# Fitting an antibody to the strands of a FeoA-like domain

A surface built largely from β-strands poses a mixed chemical problem. Its nonpolar side chains offer places to pack, but the backbone groups and charged residues among them need new partners when water is displaced. Here that surface belonged to a ferrous iron transporter FeoA-like domain-containing protein from Sphingomonadales, and the binder was an antibody Fv.

Target sequence: MDSRSQVTSQTLDALATGLTASVAGIAPSAGPLTHRLIELGFDEGALVEVIHQAPLGDPIAVRVDGSVVALRRALANHVLLADPA

Starting design: VH: EVQLLESGGGLVQPGGSLRLSCAASGFTFSSSYMSWVRQAPGKGLEWVSSISNSGSSTYYADSVKGRFTISRDNSKNTLYLQMNSLRAEDTAVYYCARINIVKAGGDPYEDVWGQGTTVTVSS VL: QAVLTQPASLSASPGASASLTCTLRSGINVGDYSIYWYQQKPGSPPQYLLSYLSDSSKQQGSGVPSRFSGSKDASANAGILLISGLQSEDEADYYCMILQSNIFVFGGGTKLTVL

Predicted complex (target, then binder):
């Protein structure tokens, strides 16, 4: 199955402030950004928590691997979350 | 309905081994971050181990590293905990849990915990 | 040093309020963590009650009465579970929990006695 085929996974972009999820992976649509997202800590099994968002809703502040990262929603949209339902 | 059902607990000698199983139903197990949490008699909750949805990432409390191995079989919807070199301080009720860190469908959030299985390490 | 510290016991009268604290060790800031709260009665697994990051970012567990609420005391570096209008069925052990670097960290628990 193509990793971009029908997957009903929620993305980090859709995770509301104050909620925690685990990373299922990085979407193929990230392309060259995949390496950067992994360096930031967004590899499979990482636990992520959205702790704040900027006044206009973008970027979001995400706790991952013990650090807080400011992440544009366009990047967060490539981070797939486990157990979307 | 969503359920977790632990088995495999029992009485074992120090230095012995035991394998716990946790059967999952009613949710997409292969997409779930899963954990073992234990509770010694009269004591508090202690996280033991967690495993990512595919099984590629595993995490352990310092107290069990090198002795316990978490694993999963997504084709059988089953979580495992292999416990080796058991010690008296491992005596506890062991819970299988999907701790509600991932938004479940619908409102509100819910954890899923099993009833626990009892491990007693005694000579 | 324990990451989360809870008092071992607390007593309060029916109809009163109980304020249960969960203090984070120095070096980690309560403002940056969702504080998860669990209730456990004898012979049963823990039951999720609620989580609190801020007044605008909090969750109530399914079926958990509104008399259970979360807050924080930043000066004490602590999460707080408030139980108002105490009832006899609120007698239980209460645990706080945070996510830290892919692990769950539980407090030691508080035994609440209602008498």
């Amino acid at each position: 199955m193509d990793s971009r085929s029908q997957v009903t996974s929620q993305t980090l972009d859709a995770l509301a402030t104050g909620l925690t999820a685990s990373v299922a992976g990085i979407a193929p649509s990230a392309g060259p950004l995949t390496h950067r997202l992994i360096e930031l800590g967004f590899d499979e099994g990482a636990l992520v928590e959205v702790i704040h968002q900027a006044p206009l809703g973008d970027p979001i502040a995400v706790r991952v691997d013990g650090s807080v990262v400011a992440l544009r929603r366009a990047l967060a949209n490539h981070v797939l979350l486990a157990d979307p339902a | 309905e969503v359920q977790l059902l632990e088995s495999g607990g029992g009485l074992v000698q120090p230095g012995g081994s035991l394998r716990l199983s946790c059967a999952a139903s009613g949710f997409t197990f292969s997409s779930s971050y899963m954990s073992w949490v234990r509770q010694a008699p009269g004591k508090g909750l202690e996280w033991v181990s967690s495993i990512s949805n595919s099984g590629s990432s595993t995490y352990y409390a310092d107290s069990v590293k090198g002795r316990f191995t978490i694993s999963r079989d997504n084709s059988k919807n089953t979580l495992y905990l292999q416990m080796n070199s058991l010690r008296a301080e491992d005596t506890a009720v062991y819970y299988c849990a999907r701790i509600n860190i991932v938004k479940a469908g619908g409102d509100p959030y819910e954890d899923v915990w099993g009833q626990g299985t009892t491990v007693t390490v005694s000579s | 040093q324990a990451v989360l510290t809870q008092p071992a016991s607390l007593s309060a009268s029916p109809g009163a309020s109980a304020s249960l604290t969960c203090t984070l060790r120095s070096g980690i800031n309560v403002g940056d963590y969702s504080i998860y709260w669990y209730q456990q009665k004898p012979g049963s697994p823990p039951q999720y009650l609620l989580s609190y990051l801020s007044d605008s970012s909090k969750q109530q567990g399914s079926g958990v009465p509104s008399r259970f609420s979360g807050s924080k005391d930043a000066s004490a570096n602590a999460g707080i579970l408030l139980i108002s209008g105490l009832q006899s069925e609120d007698e239980a052990d209460y645990y706080c929990m945070i996510l830290q670097s892919n692990i769950f960290v539980f407090g030691g628990g508080t035994k609440l006695t209602v008498l």

All structures and binding effects were computed rather than measured. HC and LC mark the binder's heavy-chain and light-chain residues, numbered sequentially along each chain. Each trial was built on, and compared with, the best design so far, and only improvements were carried forward.

## Trial 1: HC S52D

HC S52, in CDR-H2, grazed target E44 and G45. The S52D variant showed reduced predicted binding to the target. No reliable pose emerged, but a carboxylate beside target E44 would plausibly have been repelled.

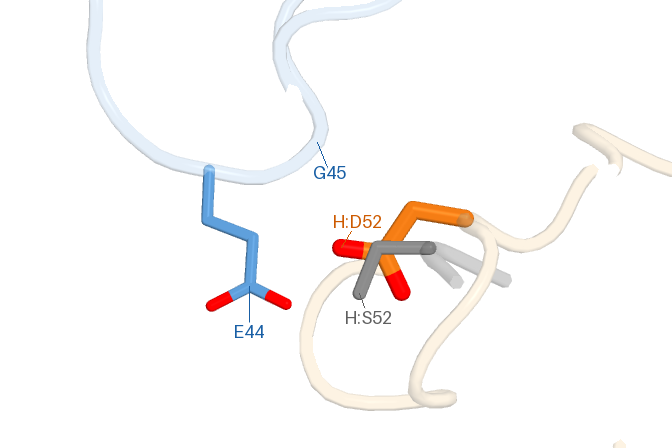
HC S52D near target E44 and G45, with the old side chain gray, the new one orange and target residues blue. In every panel, a dashed line is a polar contact in that particular model; the text follows the consensus of the predictions, so the two can differ.

## Trial 2: HC I101L

HC I101, in CDR-H3, rested against target T20. Mutation to leucine left predicted affinity as it was. The leucine met target A21 instead, and HC Y109 gained contact with target P84, suggesting an even trade. Isoleucine stayed.

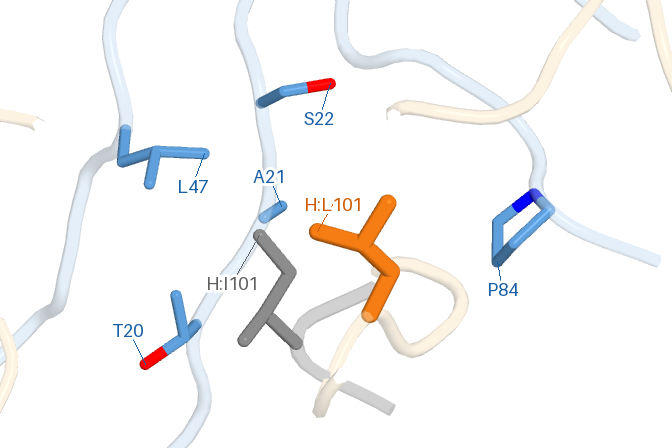
HC I101L with target T20, A21 and P84.

## Trial 3: LC L99Y

LC L99, in CDR-L3, lay against target L47. L99Y made modelled binding weaker. The complex could not be placed with confidence, so crowding by the larger, rigid ring was only a possible explanation.

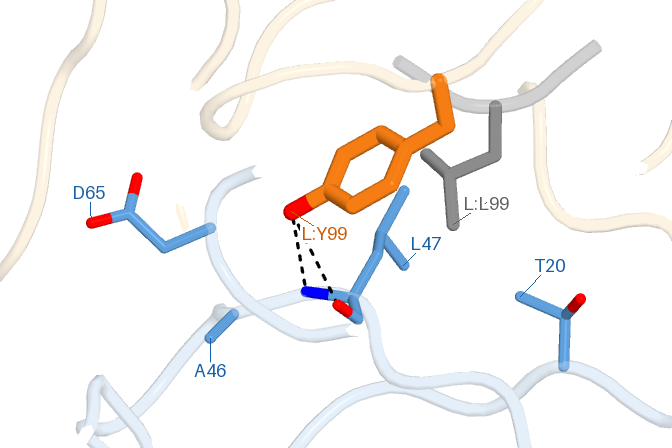
LC L99Y with target T20, A46, L47 and D65.

## Trial 4: HC S52Y

The binder was changed by HC S52Y, replacing the serine that skimmed target E44 and G45. What followed was a predicted impairment of binding, with no dependable pose. Since both an acid and a neutral aromatic fared worse than serine, limited space may have mattered here.

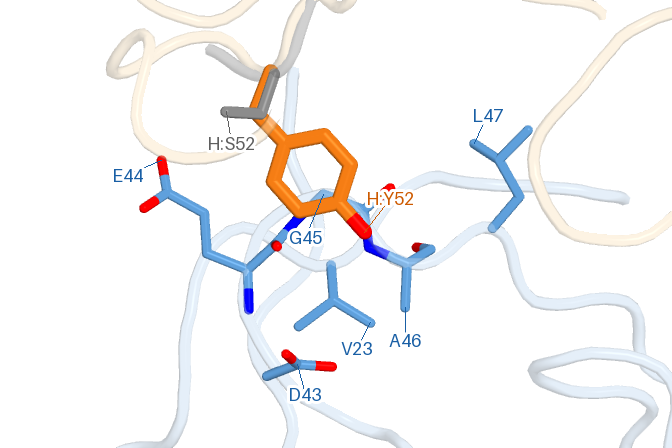
HC S52Y, overlaid on the earlier design's pose, near target D43, E44 and G45.

## Trial 5: LC L53H

LC L53, in CDR-L2, contacted target G18 and I51. In the computations, L53H was predicted to leave binding unchanged. Histidine kept target I51 but lost G18, which suggested that the glycine contact was dispensable. Leucine was retained.

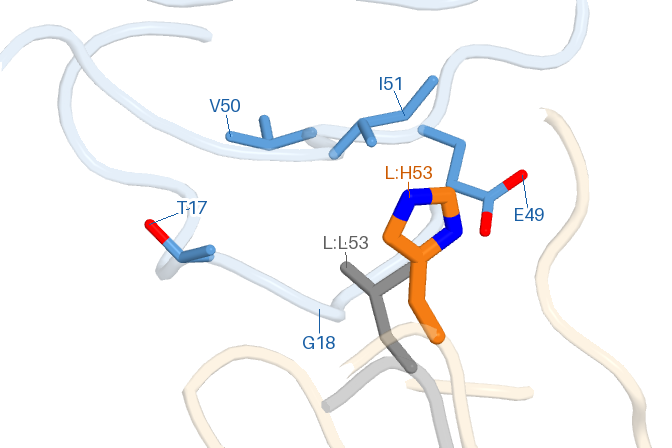
LC L53H with target G18, E49 and I51.

## Trial 6: LC S57T

LC S57, also in CDR-L2, sat against target loop residue T17. The S57T variant showed reduced computed binding, and its pose was uncertain. Threonine keeps the hydroxyl and adds only a methyl branch, so the position seemed sensitive to even a little extra bulk.

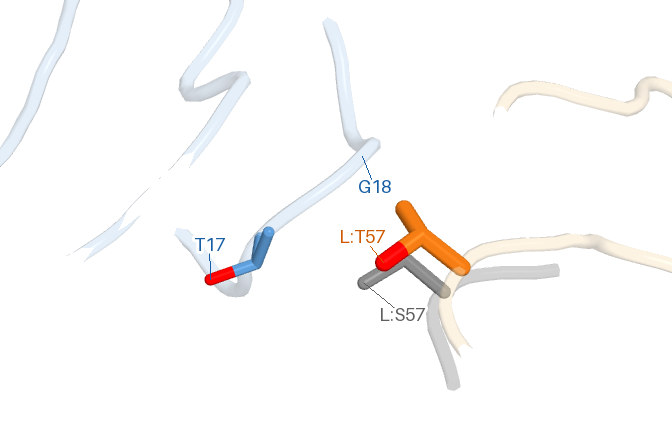
LC S57T beside target T17 and G18.

## Trial 7: HC V102Y

HC V102, in CDR-H3, touched target A21 and shared a backbone-to-backbone hydrogen bond with target T20. Mutation to tyrosine weakened predicted affinity. No trustworthy geometry resulted, although a bulky ring could have kept the two backbones from pairing.

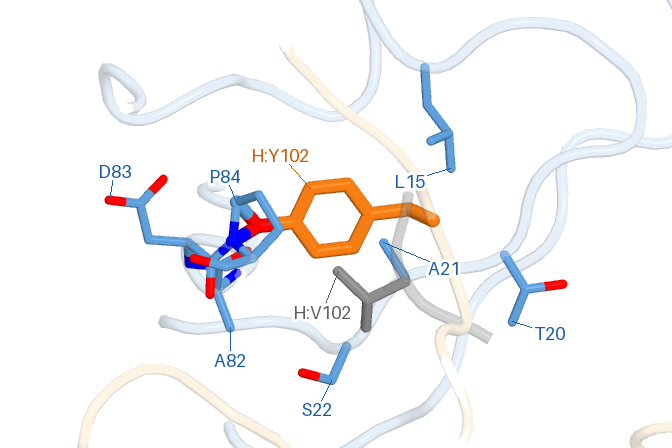
HC V102Y with target T20, A21 and S22.

## Trial 8: LC L99I

The leucine at LC 99, lying against target L47, was exchanged for its isomer. L99I made predicted binding stronger and was carried forward.

Isoleucine kept target L47, added packing with target T20, and hydrogen-bonded through its backbone to target R63. Elsewhere, HC T28 and HC S31 gained hydrogen bonds to the backbones of target A85 and D83, respectively, and HC T28 also packed against A85. Moving the branch nearer the backbone probably improved the local fit and may have adjusted how the whole Fv sat.

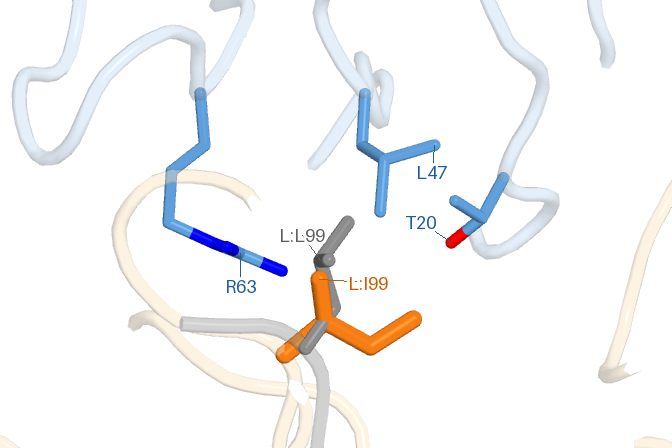
LC L99I with target T20, L47 and R63.

## Trial 9: HC D107K

The binder was changed by HC D107K, reversing the charge of a CDR-H3 residue with no lasting target contact. A predicted enhancement of binding followed, and the mutation was kept.

Lysine made no lasting contact either, while LC N102 moved its hydrogen bond from the backbone of target L47 to that of G45. These contacts did not explain the gain. Longer-range attraction to the acidic target was one possibility.

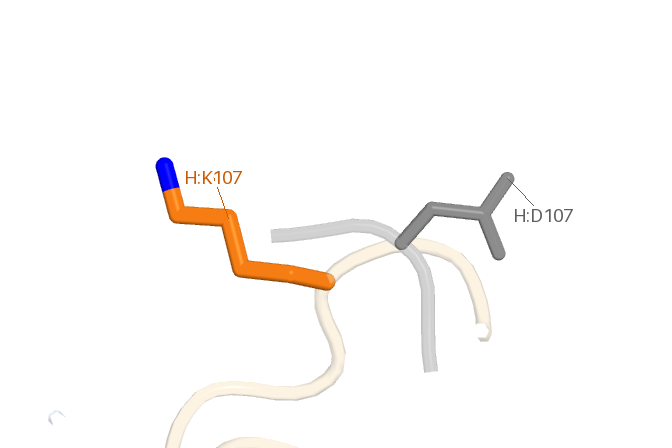
HC D107K, with no target residue near enough to be drawn.

## Trial 10: LC S101W

LC S101, in CDR-L3, leaned on target loop residue D65. S101W was predicted to weaken binding. Tryptophan touched both target D65 and G66, so broader contact did not mean a better interface. Covering a polar loop with a mostly nonpolar ring may have displaced water without adequate compensation.

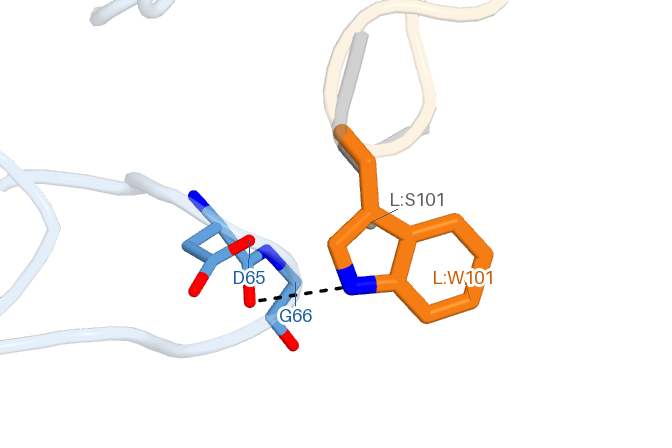
LC S101W beside target D65 and G66.

## Trial 11: HC S32V and HC Y59S

HC S32, in CDR-H1, had no persistent target contact, whereas HC Y59, in CDR-H2, packed against target G45 and hydrogen-bonded to its backbone. The variant with S32V and Y59S showed greatly reduced predicted binding.

Neither new residue engaged the target. HC S57 lost its hydrogen bond to the backbone of target E44, although it gained packing with target G45 and LC N102 regained its bond to target L47. Losing the tyrosine was the likelier cause, but neither mutation was tested alone.

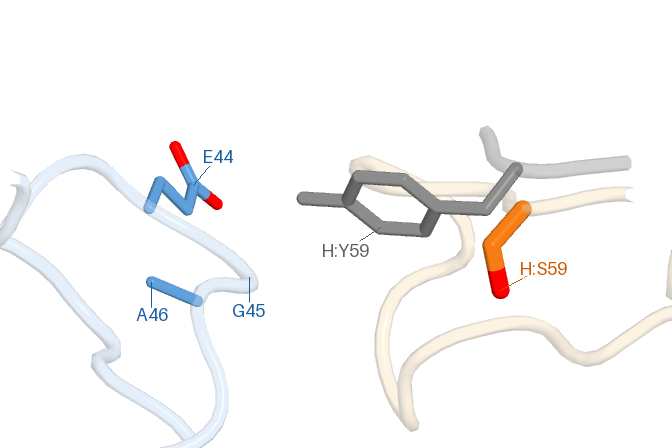
HC Y59S with target E44, G45 and A46.

## Trial 12: LC S57Y

LC S57 still rested on target T17. Mutation to tyrosine sharply weakened predicted affinity. The ring maintained that contact, while LC N102 switched its hydrogen bond from the backbone of target G45 back to L47. These changes hardly explained so large a loss but, as with threonine, added bulk may have disturbed the fit.

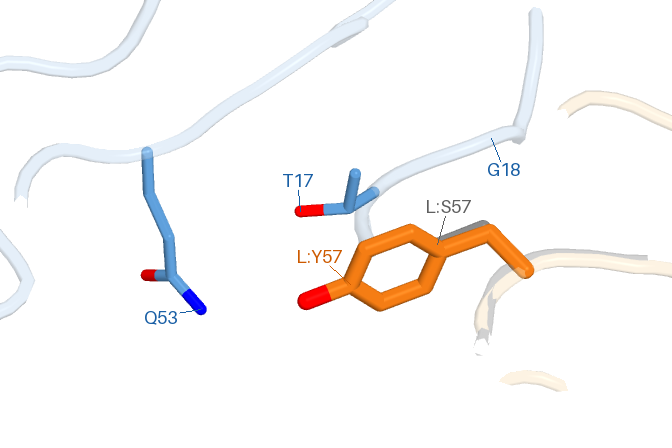
LC S57Y with target T17, G18 and Q53.

## Trial 13: HC T28V and LC S57R

HC T28, in CDR-H1, contacted target A85, and LC S57 contacted target T17. Together, T28V and S57R made modelled binding much weaker, leaving no credible pose. Arginine fitted the pattern of larger residues faring poorly at LC 57, though the heavy-chain mutation could also have contributed.

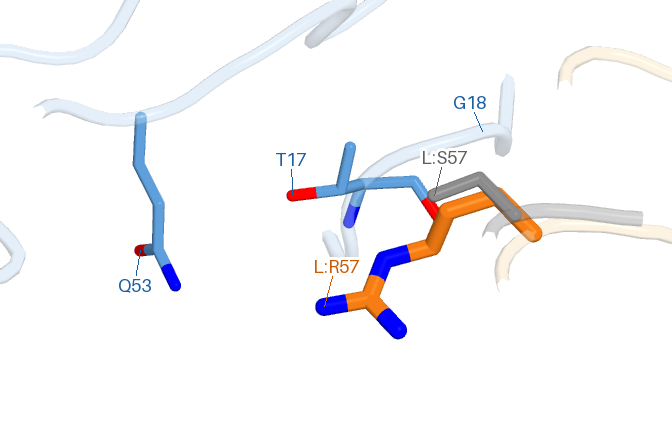
LC S57R with target T17, G18 and Q53.

## Trial 14: HC N53R and HC S56K

The binder was changed by N53R and S56K in CDR-H2. HC N53 had only brushed target E44 and A82, while HC S56 had hydrogen-bonded to E44. What followed was enhanced predicted binding, and both mutations joined the best design so far.

Arginine packed against target A82, lysine made only glancing contact with target E44, and LC N102 added a hydrogen bond to the backbone of target L47. Positive charge near target E44 and D83 may have outweighed the lost serine bond, even though no salt bridge appeared. Neither mutation could be credited separately.

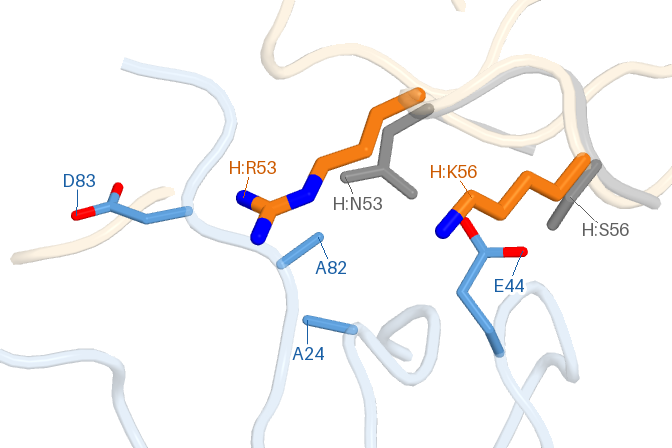
HC N53R and HC S56K with target A24, E44, A82 and D83.

## Trial 15: LC L53V

LC L53 spanned target G18 and I51. L53V was predicted to weaken binding greatly.

Valine kept only target I51. Packing was also lost between HC S31 and target P84, HC Y59 and target G45, and HC I101 and target L47, although HC Y33 reached target S22 and LC Y36 hydrogen-bonded to target E49. Histidine had given up target G18 without penalty, so the likelier problem was that the shorter, β-branched valine shifted the Fv on the target.

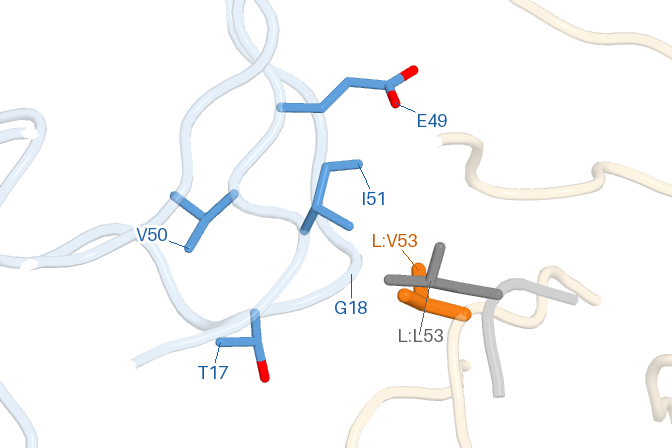
LC L53V with target G18, E49 and I51.

## The design with LC L99I, HC D107K, HC N53R and HC S56K

The best design overall came from trial 14 and carried these four mutations. Its predicted binding was far better than that of the start.

Final design: VH: EVQLLESGGGLVQPGGSLRLSCAASGFTFSSSYMSWVRQAPGKGLEWVSSISRSGKSTYYADSVKGRFTISRDNSKNTLYLQMNSLRAEDTAVYYCARINIVKAGGKPYEDVWGQGTTVTVSS VL: QAVLTQPASLSASPGASASLTCTLRSGINVGDYSIYWYQQKPGSPPQYLLSYLSDSSKQQGSGVPSRFSGSKDASANAGILLISGLQSEDEADYYCMIIQSNIFVFGGGTKLTVL

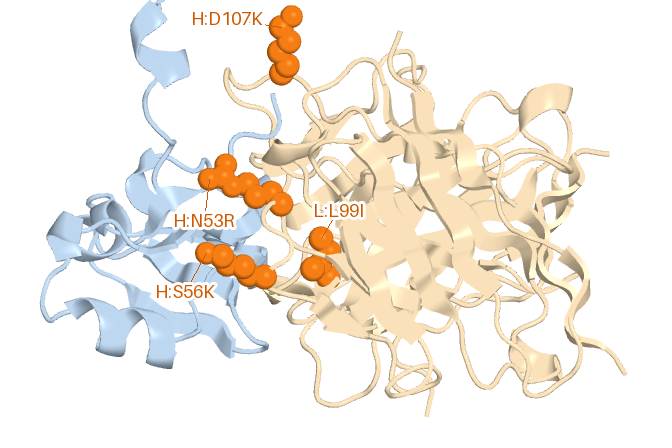
The whole final complex, with the target pale blue, the binder pale orange and the side chains that differ from the start as orange spheres.

## What the predictions favored

On the target strands, the predictions favored aliphatic side chains of the appropriate shape: isoleucine at LC 99 against target L47, isoleucine or leucine at HC 101, and valine at HC 102, whose backbone paired with target T20. Beside target I51, LC 53 accommodated leucine or histidine.

Around target E44 and G45, the favored design used hydroxyl groups. HC S52, HC S54 and HC S57 hydrogen-bonded to the glutamate, and HC Y59 to the glycine backbone. Serine was also preferred at LC 57 and LC 101, facing target loops. Positive charge was favored at HC 107 and, as a pair, at HC 53 and HC 56.

The predictions argued against aspartate or tyrosine at HC 52, large aromatics at HC 102, LC 99 and LC 101, extra bulk at LC 57, valine at LC 53 and, probably, removal of HC Y59. Overall, they favored a close aliphatic fit, small polar residues at close approaches, and added positive charge around the site.